# Nanobody variants against the sulfur reduction protein DsrE

The nanobody covers a patch of DsrE, a sulfur reduction protein from Pseudomonadota, where a surface loop runs into one helix and lies beside a second.

Target sequence, possibly one domain of the protein: MHKIALVIYSTLEGSGNSAIYRAMMFAQELRRAGDDVSVTFDGAGSKAAAELAQPAHRMHGLFNDIRPAVRGVCSYCAKSYGVLDQIEAAGLPLLTDDRGHASLRALLDEGRQIITV

Starting nanobody: QVQLQESGGGLVQAGGSLRLSCAASGYTSGIDRMGWYRQAPGKEREFVAAIYRSGSTYYADSVKGRFTISRDNAKNTVYLQMNSLKPEDTAVYYCAAFRLESLDDDYWGQGTQVTVSS

The predicted pose of the binder on its target:
């Protein structure tokens, strides 16, 4: 059993679309295999989470499929990028453990290998 | 390289039903999502419903419970069953197909008019 953290920094624009598409497919693959997968949206990736949570977004179905693995969105970053209200409305967890930010150490303490996207 | 052909639009009284069809042809391998969007005069195009290759379906809040999207894989055709139609459903309805990995692989039909009279 693998323990993985996917930490998404990319936006859905340009090459970030393909990067996030592949990251979500990796999450699907690992979950099908019975691995322990955690997905965090951090930095500018908070904007991607806000867009993916919308049913109108072209990749919403992929996001919704891996949603049980979504650990959350960095709270400070979501506020800084102007998407805090959208994240809250979508019911996605906000992560604050590192002085208002998502914590890297929390992921490491869980014994996870970390992949940034 | 993907062509989408819509049909089934028309004029219907409020409370009535219509069924839209969208047949895909050409190079259809790798299409991940098909869906319906609509545009009323003077408004931006809005999402209506989508169906993914997995069979998962999603709907705009304004149509949930009234509209059903479905697919016939043998015919490469997606349907939109529209029940309990309201005047505010009046719009041009567009079929769309998406290969999700690349932003350059979105395809759109020509649109079909749906008019709901009160």

Numbering is sequential along each chain, not by an antibody scheme. On the target, the loop spans Pro55 to Met59, the helix after it presents His60, Gly61, Leu62 and Asn64, and the neighbouring helix presents Asn17, Ser18 and Tyr21. All mutations are in the binder, and each variant is made from and compared with the running best. All structures and effects described here come from computation, not from experiment.

## 1. p.Gly30Ser + p.Leu100Phe

Gly30 in CDR1 has no steady target contact. Leu100 in CDR3 packs against target Tyr21, Arg58, Met59 and Leu62, and its backbone hydrogen-bonds to Asn17 and Arg58.

Predicted binding is improved, and this variant becomes the running best. Phe100 keeps the packing partners and the bond to target Asn17, though not the bond to Arg58, while binder Tyr37 gains a bond to the backbone of target Ala56. Ser30 makes no steady contact. The larger ring may fill this mostly hydrophobic site better, although the two mutations are not separated.

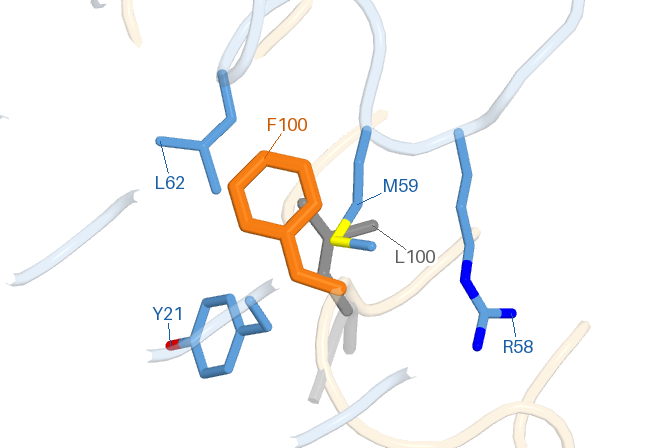
The site of p.Leu100Phe, with the old side chain in gray, the new one in orange and target Tyr21, Arg58, Met59 and Leu62 in blue. The close-ups each come from a single predicted structure, whose polar contacts are dashed; a bond that most other predictions lack is treated as absent in the text.

## 2. p.Tyr59Val + p.Glu101Val + p.Ser102Gln

Tyr59 in CDR2 has no steady contact. In CDR3, Glu101 hydrogen-bonds to target Asn17 and Ser18 and rests on Tyr21, while the Ser102 backbone bonds to target Arg58.

Predicted binding is greatly reduced, and no reliable complex emerges. A branched valine beside a longer glutamine may distort this turn of CDR3, but the cause cannot be assigned.

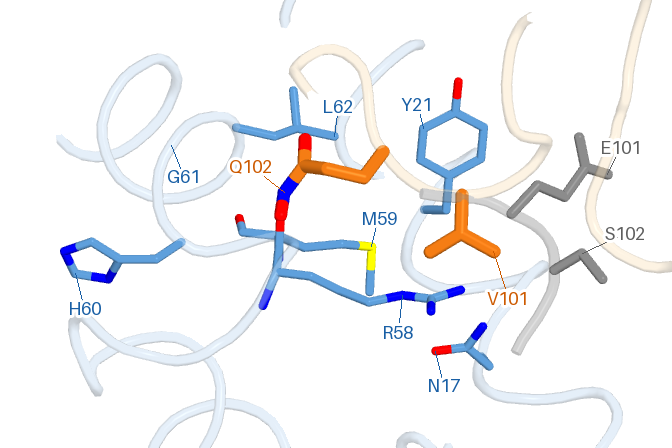
p.Glu101Val + p.Ser102Gln near target Asn17, Tyr21 and Arg58.

## 3. p.Tyr52Trp + p.Tyr58Val

Both tyrosines are in CDR2. Tyr52 bonds to the backbone of target His57, Arg58, His60 and Gly61 and lies against Arg58 and Gly61. Binder Tyr58 covers target His60, Gly61 and Asn64 and hydrogen-bonds to Asn64.

The pair sharply reduces predicted binding, leaving the nanobody's position uncertain. Both hydroxyls are gone, and valine is probably too short to cover the helix.

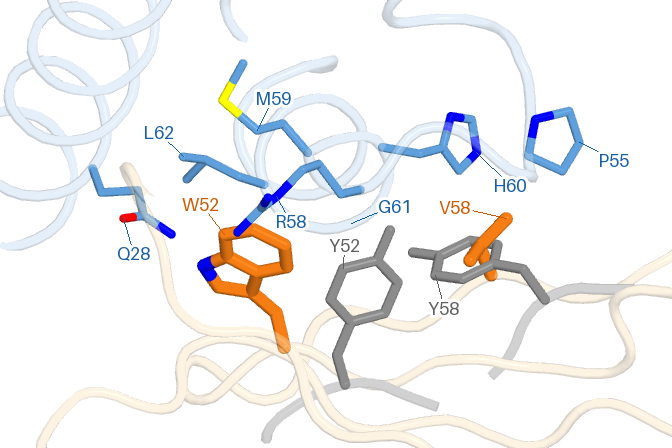
p.Tyr52Trp + p.Tyr58Val with target Pro55 and Arg58 through Leu62.

## 4. p.Glu101Asp + p.Ser102Met

Glu101 reaches target Asn17, Ser18 and Tyr21, and Ser102 makes a backbone bond to target Arg58.

Predicted binding is much reduced, with no dependable docking. Aspartate keeps the charge but has less reach, and methionine may be too bulky for the serine's place.

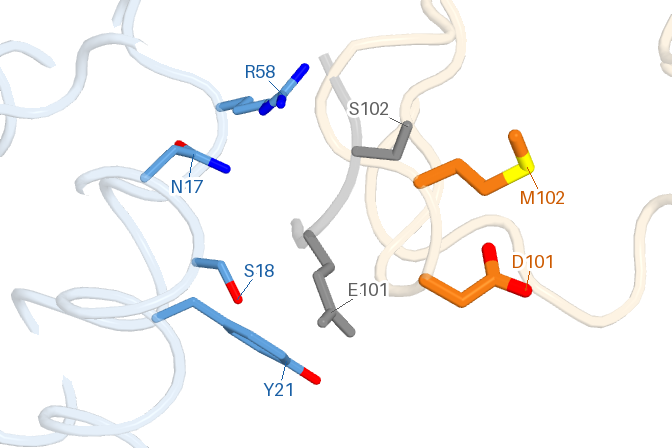
p.Glu101Asp + p.Ser102Met laid onto the earlier design's pose, with target Asn17, Ser18, Tyr21 and Arg58.

## 5. p.Tyr59Trp + p.Phe100Gly + p.Asp106Gln

Tyr59 makes no steady contact, Phe100 sits among target Tyr21, Arg58, Met59 and Leu62, and Asp106 in CDR3 forms a salt bridge with target Arg58.

A large reduction in predicted binding follows, and the complex cannot be modelled with confidence. Glycine would empty the hydrophobic site and glutamine lacks the charge for a salt bridge, so either could be responsible.

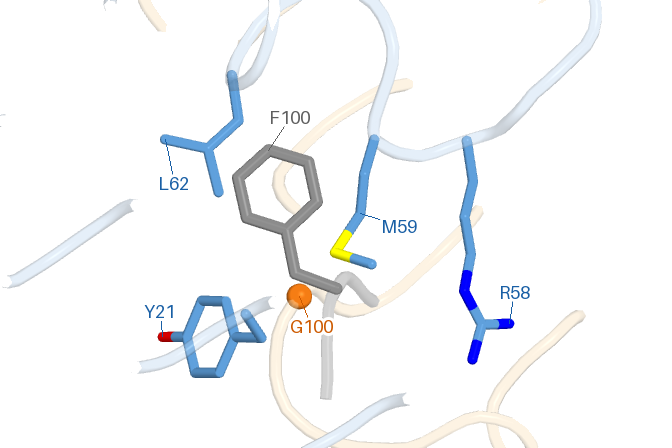
p.Phe100Gly laid onto the earlier design's pose, with target Tyr21, Arg58, Met59 and Leu62.

## 6. p.Phe100Gln + p.Leu103Gln

Phe100 occupies the site between target Tyr21 and Met59, while Leu103, also in CDR3, leans on target Asn17 and Arg58.

Here predicted binding is strongly reduced. Gln100 only grazes target Tyr21, Gln103 only grazes Ser18, and binder Tyr52 loses part of its hold on the target. Polar amides appear to be poor substitutes for this nonpolar packing.

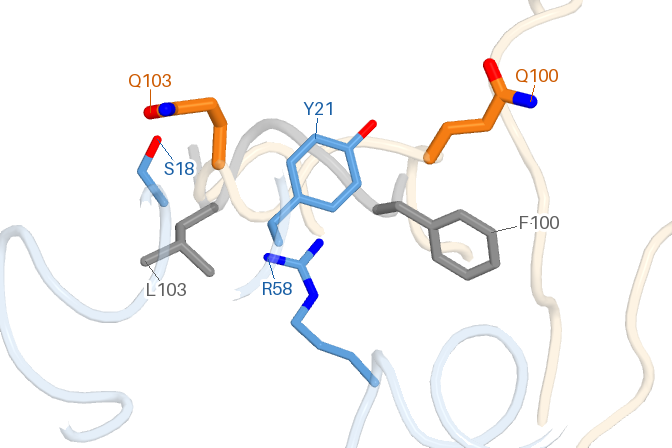
p.Phe100Gln + p.Leu103Gln, with the old binder laid onto the new pose beside target Ser18, Tyr21 and Arg58.

## 7. p.Tyr58Leu + p.Ser102Asp

Binder Tyr58 lies along target His60, Gly61 and Asn64, and the Ser102 backbone bonds to target Arg58.

Predicted binding is heavily reduced, and no placement is convincing. Leucine offers neither a flat ring nor a hydroxyl for target Asn64, and aspartate may fit poorly at 102 despite the nearby arginine.

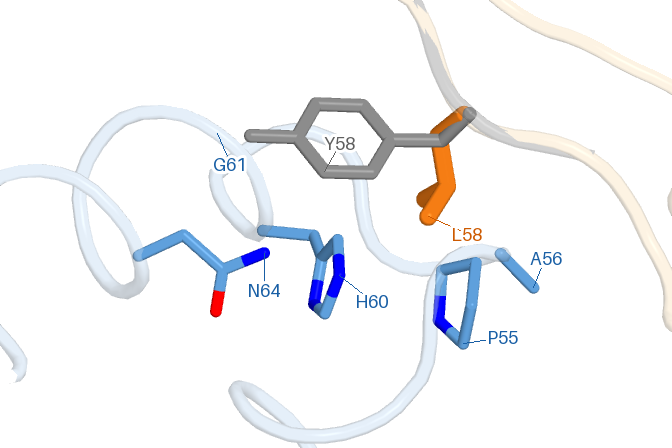
p.Tyr58Leu laid onto the earlier design's pose, with target Pro55, Ala56, His60, Gly61 and Asn64.

## 8. p.Tyr52Glu + p.Arg99Pro + p.Phe100Leu + p.Glu101Arg

Tyr52 bonds to the target backbone around His60, and the backbone of Arg99 in CDR3 bonds to target Arg58. Phe100 fills the hydrophobic site, and Glu101 meets target Asn17, Ser18 and Tyr21.

Together these mutations reduce predicted binding. Glu52 touches only target Gly61. Pro99 keeps the backbone bond, but Leu100 no longer packs on target Arg58, Ser102 loses its bond to that residue, and Arg101 just brushes Tyr21. CDR3 seems to have loosened around the target's arginine.

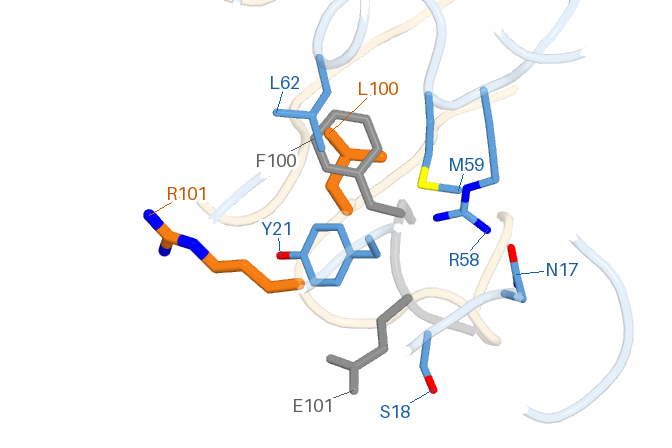
p.Phe100Leu + p.Glu101Arg with target Asn17, Ser18, Tyr21, Arg58, Met59 and Leu62.

## 9. p.Tyr52Asn + p.Leu103Gly

Tyr52 bonds to the target backbone where loop meets helix, and Leu103 rests against target Asn17 and Arg58.

The result is greatly reduced predicted binding. Asn52 scarcely reaches target Gly61 and Leu62, Gly103 offers only a backbone bond to Arg58, and binder Tyr58 lets go of target Asn64. Shrinking both side chains probably removes too much packing at once.

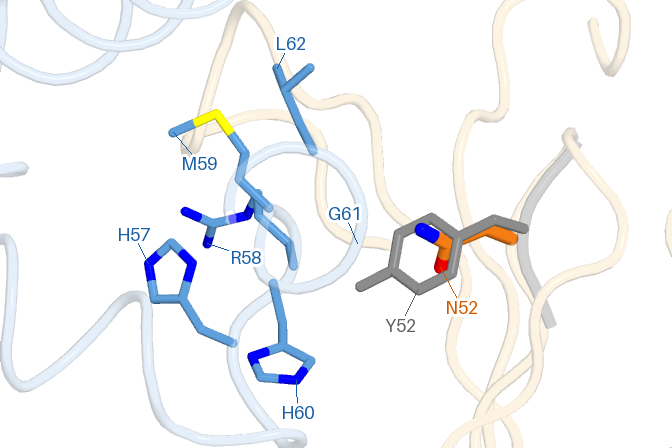
p.Tyr52Asn beside target His57 through Leu62.

## 10. p.Ser29Phe + p.Phe100Leu

Ser29 in CDR1 has no steady contact. Phe100 packs against target Tyr21, Arg58, Met59 and Leu62, with a backbone bond to Asn17.

Predicted binding is reduced. Phe29 finds no steady partner, and Leu100 loses target Leu62 and Asn17. As in variant 1, this suggests that phenylalanine suits position 100 when 103 is leucine, though an indirect effect of Phe29 remains possible.

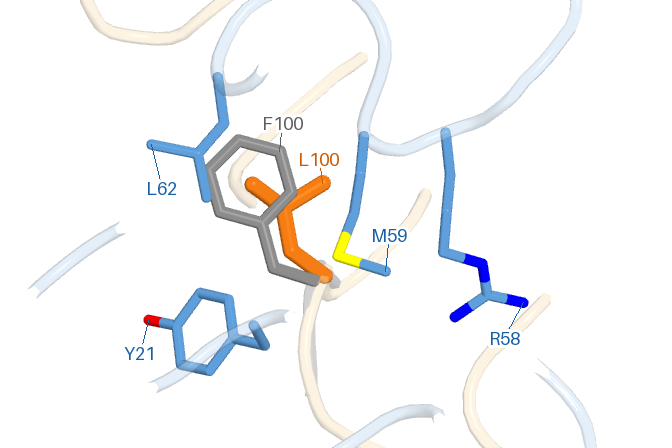
p.Phe100Leu with target Tyr21, Arg58, Met59 and Leu62.

## 11. p.Tyr52Glu + p.Phe100Leu + p.Leu103Phe

Tyr52 bonds to the target backbone, Phe100 sits in the hydrophobic site, and Leu103 touches target Asn17 and Arg58.

This combination improves predicted binding, and all three mutations enter the running best. Phe103 spreads across target Asn17, Ser18, Tyr21, Arg58 and Met59. Leu100 keeps the packing partners of the phenylalanine and makes a backbone bond to Arg58, while Glu52 merely packs on target Gly61. Since Glu52 and Leu100 also occur in variant 8, the broader reach of Phe103 is a plausible source of the gain, although it is not tested alone.

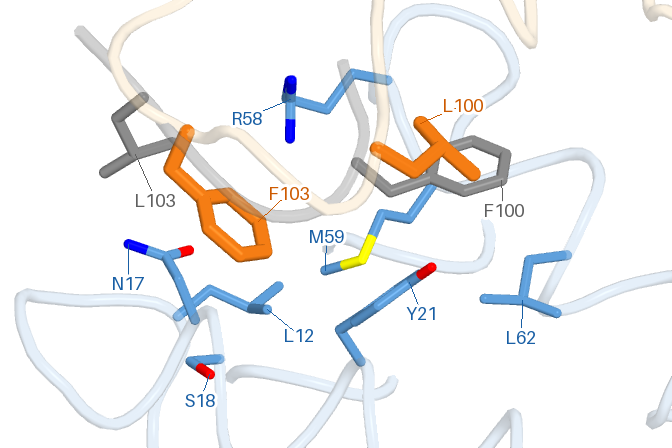
p.Phe100Leu + p.Leu103Phe with target Asn17, Ser18, Tyr21, Arg58, Met59 and Leu62.

## 12. p.Arg33Tyr + p.Glu52Asn

Arg33 in CDR1 hydrogen-bonds to the backbone of target Pro55 and His57 and packs on Arg58. Glu52 touches target Gly61.

Predicted binding is sharply reduced, and the model settles on no trustworthy arrangement. Tyrosine probably cannot reproduce the way a guanidinium group donates hydrogen bonds to the loop, and Asn52 may add to the loss.

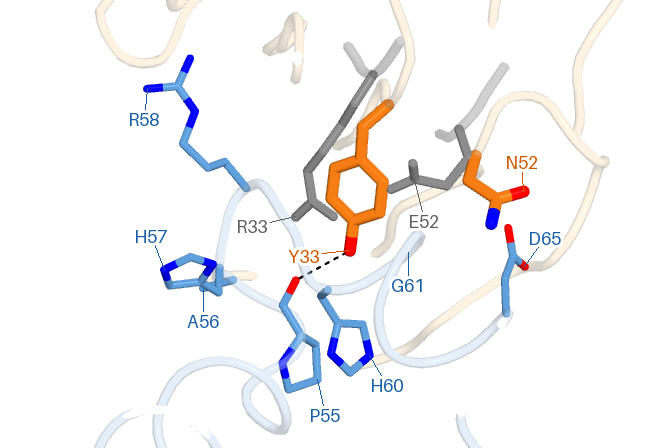
p.Arg33Tyr + p.Glu52Asn with target Pro55 through Arg58, His60 and Gly61.

## 13. p.Arg99Ser + p.Ser102Ala + p.Phe103Leu

Arg99 and Ser102 both make backbone bonds to target Arg58, and Phe103 spans the target from Asn17, Ser18 and Tyr21 to Arg58 and Met59.

With these mutations, predicted binding is reduced. Ser99 keeps its bond, but Ala102 hardly touches target Arg58, and Leu103 packs only on Ser18. The loss fits a role for the ring at 103, and possibly for the serine at 102.

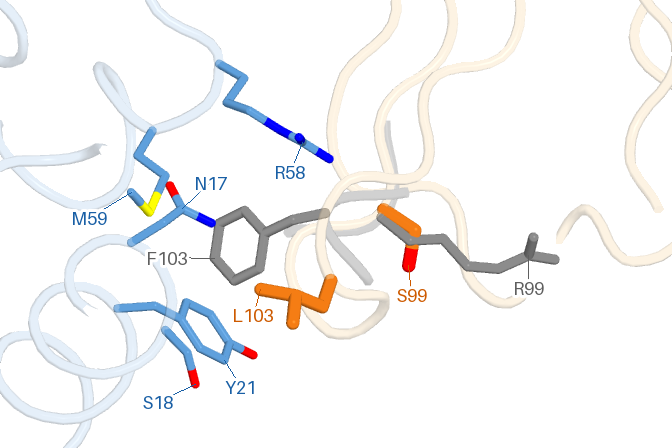
p.Arg99Ser + p.Phe103Leu with target Asn17, Ser18, Tyr21, Arg58 and Met59.

## 14. p.Arg33Ala + p.Ser102Gly + p.Phe103Tyr

Arg33 bonds to the target loop, Ser102 bonds to target Arg58, and Phe103 lies between that loop and the helix bearing Tyr21.

Predicted binding is much reduced, and the binding mode is unresolved. Alanine cannot make the arginine's side-chain bonds, and glycine may loosen CDR3, so little can be concluded about tyrosine at 103.

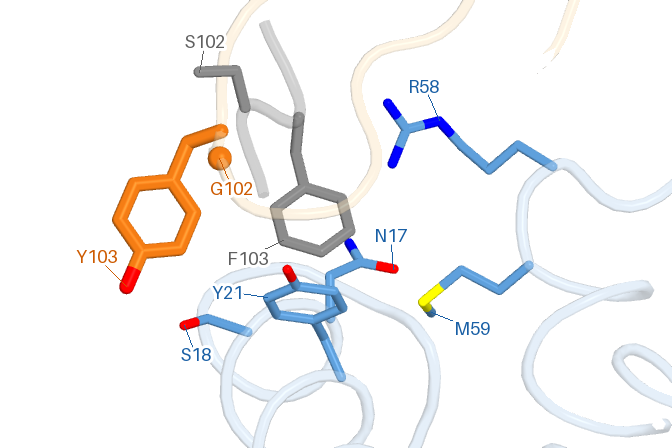
p.Ser102Gly + p.Phe103Tyr laid onto the earlier design's pose, with target Asn17, Ser18, Tyr21, Arg58 and Met59.

## 15. p.Ser30Gly + p.Arg99Ile + p.Glu101Ser + p.Asp105Lys

Neither Ser30 nor Asp105, in CDR3, has a steady contact. Arg99 bonds to target Arg58 through its backbone, and Glu101 now only packs on target Tyr21.

Predicted binding is improved, making this the running best. Ile99 and Ser101 keep their predecessors' contacts, Gly30 has no steady partner, Lys105 skims target Arg58, and Phe103 loses target Met59. These contacts do not explain the gain.

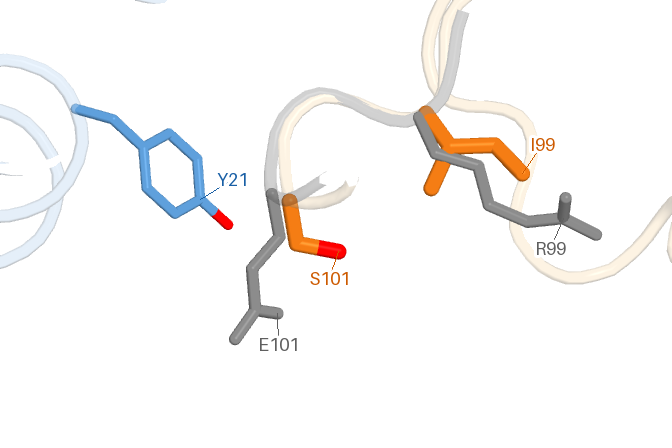
p.Arg99Ile + p.Glu101Ser with target Tyr21.

## 16. p.Arg33Pro + p.Tyr58Ser + p.Leu100Ile

Arg33 holds the target loop, binder Tyr58 covers target His60, Gly61 and Asn64, and Leu100 packs among target Tyr21, Arg58, Met59 and Leu62.

The variant shows strongly reduced predicted binding and yields no credible complex. Proline cannot donate hydrogen bonds and serine has no ring, losses that could mask any effect of the subtler isoleucine.

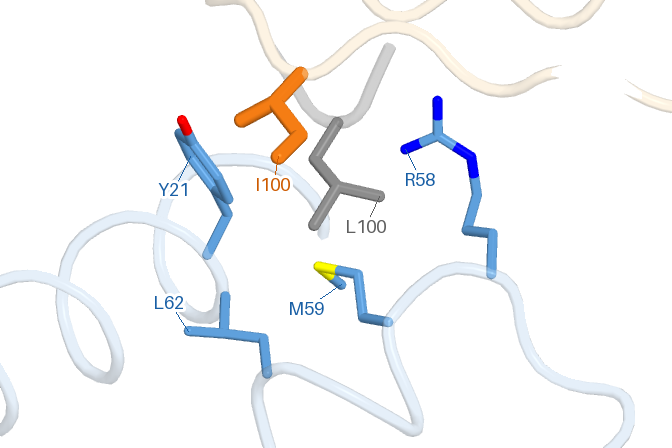
p.Leu100Ile laid onto the earlier design's pose, with target Tyr21, Arg58, Met59 and Leu62.

## 17. p.Arg33Glu + p.Asp106Gln

Arg33 bonds to the backbone of target Pro55 and His57, and Asp106 pairs with the charge of target Arg58.

Predicted binding is greatly reduced, with no reliable placement. Glutamate would likely repel the backbone carbonyls that suit arginine, and glutamine gives up the salt bridge.

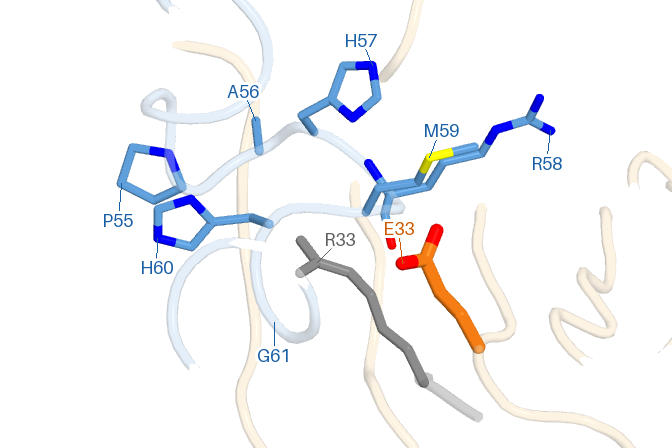
p.Arg33Glu beside target Pro55 through Gly61.

## Overall best design

Variant 15 is the overall best, with a confidently modelled interface and predicted binding greatly improved over the start. Its net mutations are p.Tyr52Glu + p.Arg99Ile + p.Glu101Ser + p.Leu103Phe + p.Asp105Lys.

Final nanobody: QVQLQESGGGLVQAGGSLRLSCAASGYTSGIDRMGWYRQAPGKEREFVAAIERSGSTYYADSVKGRFTISRDNAKNTVYLQMNSLKPEDTAVYYCAAFILSSFDKDYWGQGTQVTVSS

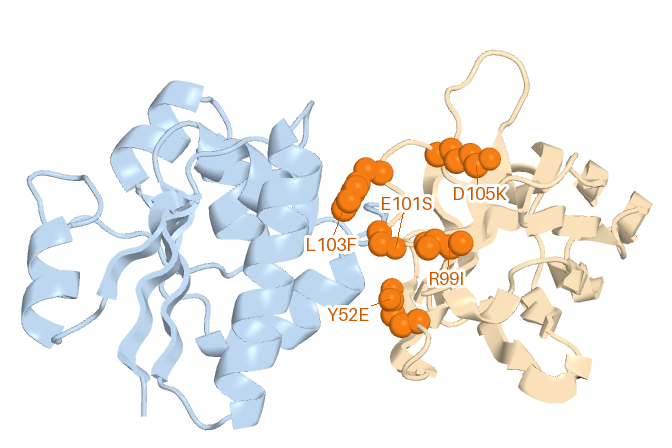
The whole final complex, with the target in pale blue, the binder in pale orange and side chains that differ from the start as orange spheres.

## What the predictions favor

Target Arg58 is the centre of the interface. The predictions favor surrounding it with backbone bonds from binder positions 99, 100 and 102, packing from Phe98 and Arg33, and a salt bridge from Asp106. Binder Arg33 and Tyr37 also bond to the target loop's backbone, and Phe47 packs on target Pro55 and Ala56.

Around target Tyr21, Met59 and Leu62, the preference is for substantial nonpolar side chains, with Leu100 and Phe103 the best pairing seen. The target helix from His60 to Asn64 appears to want the ring and hydroxyl of binder Tyr58. Positions 52, 99 and 101 have more latitude, accepting glutamate, isoleucine and serine respectively.

The predictions argue against glycine or glutamine at binder positions 100 and 103, and against replacing Arg33, Tyr58, Ser102 or Asp106. Every variant with such a change has reduced predicted binding, though each carries other mutations too, so the individual requirements remain inferences.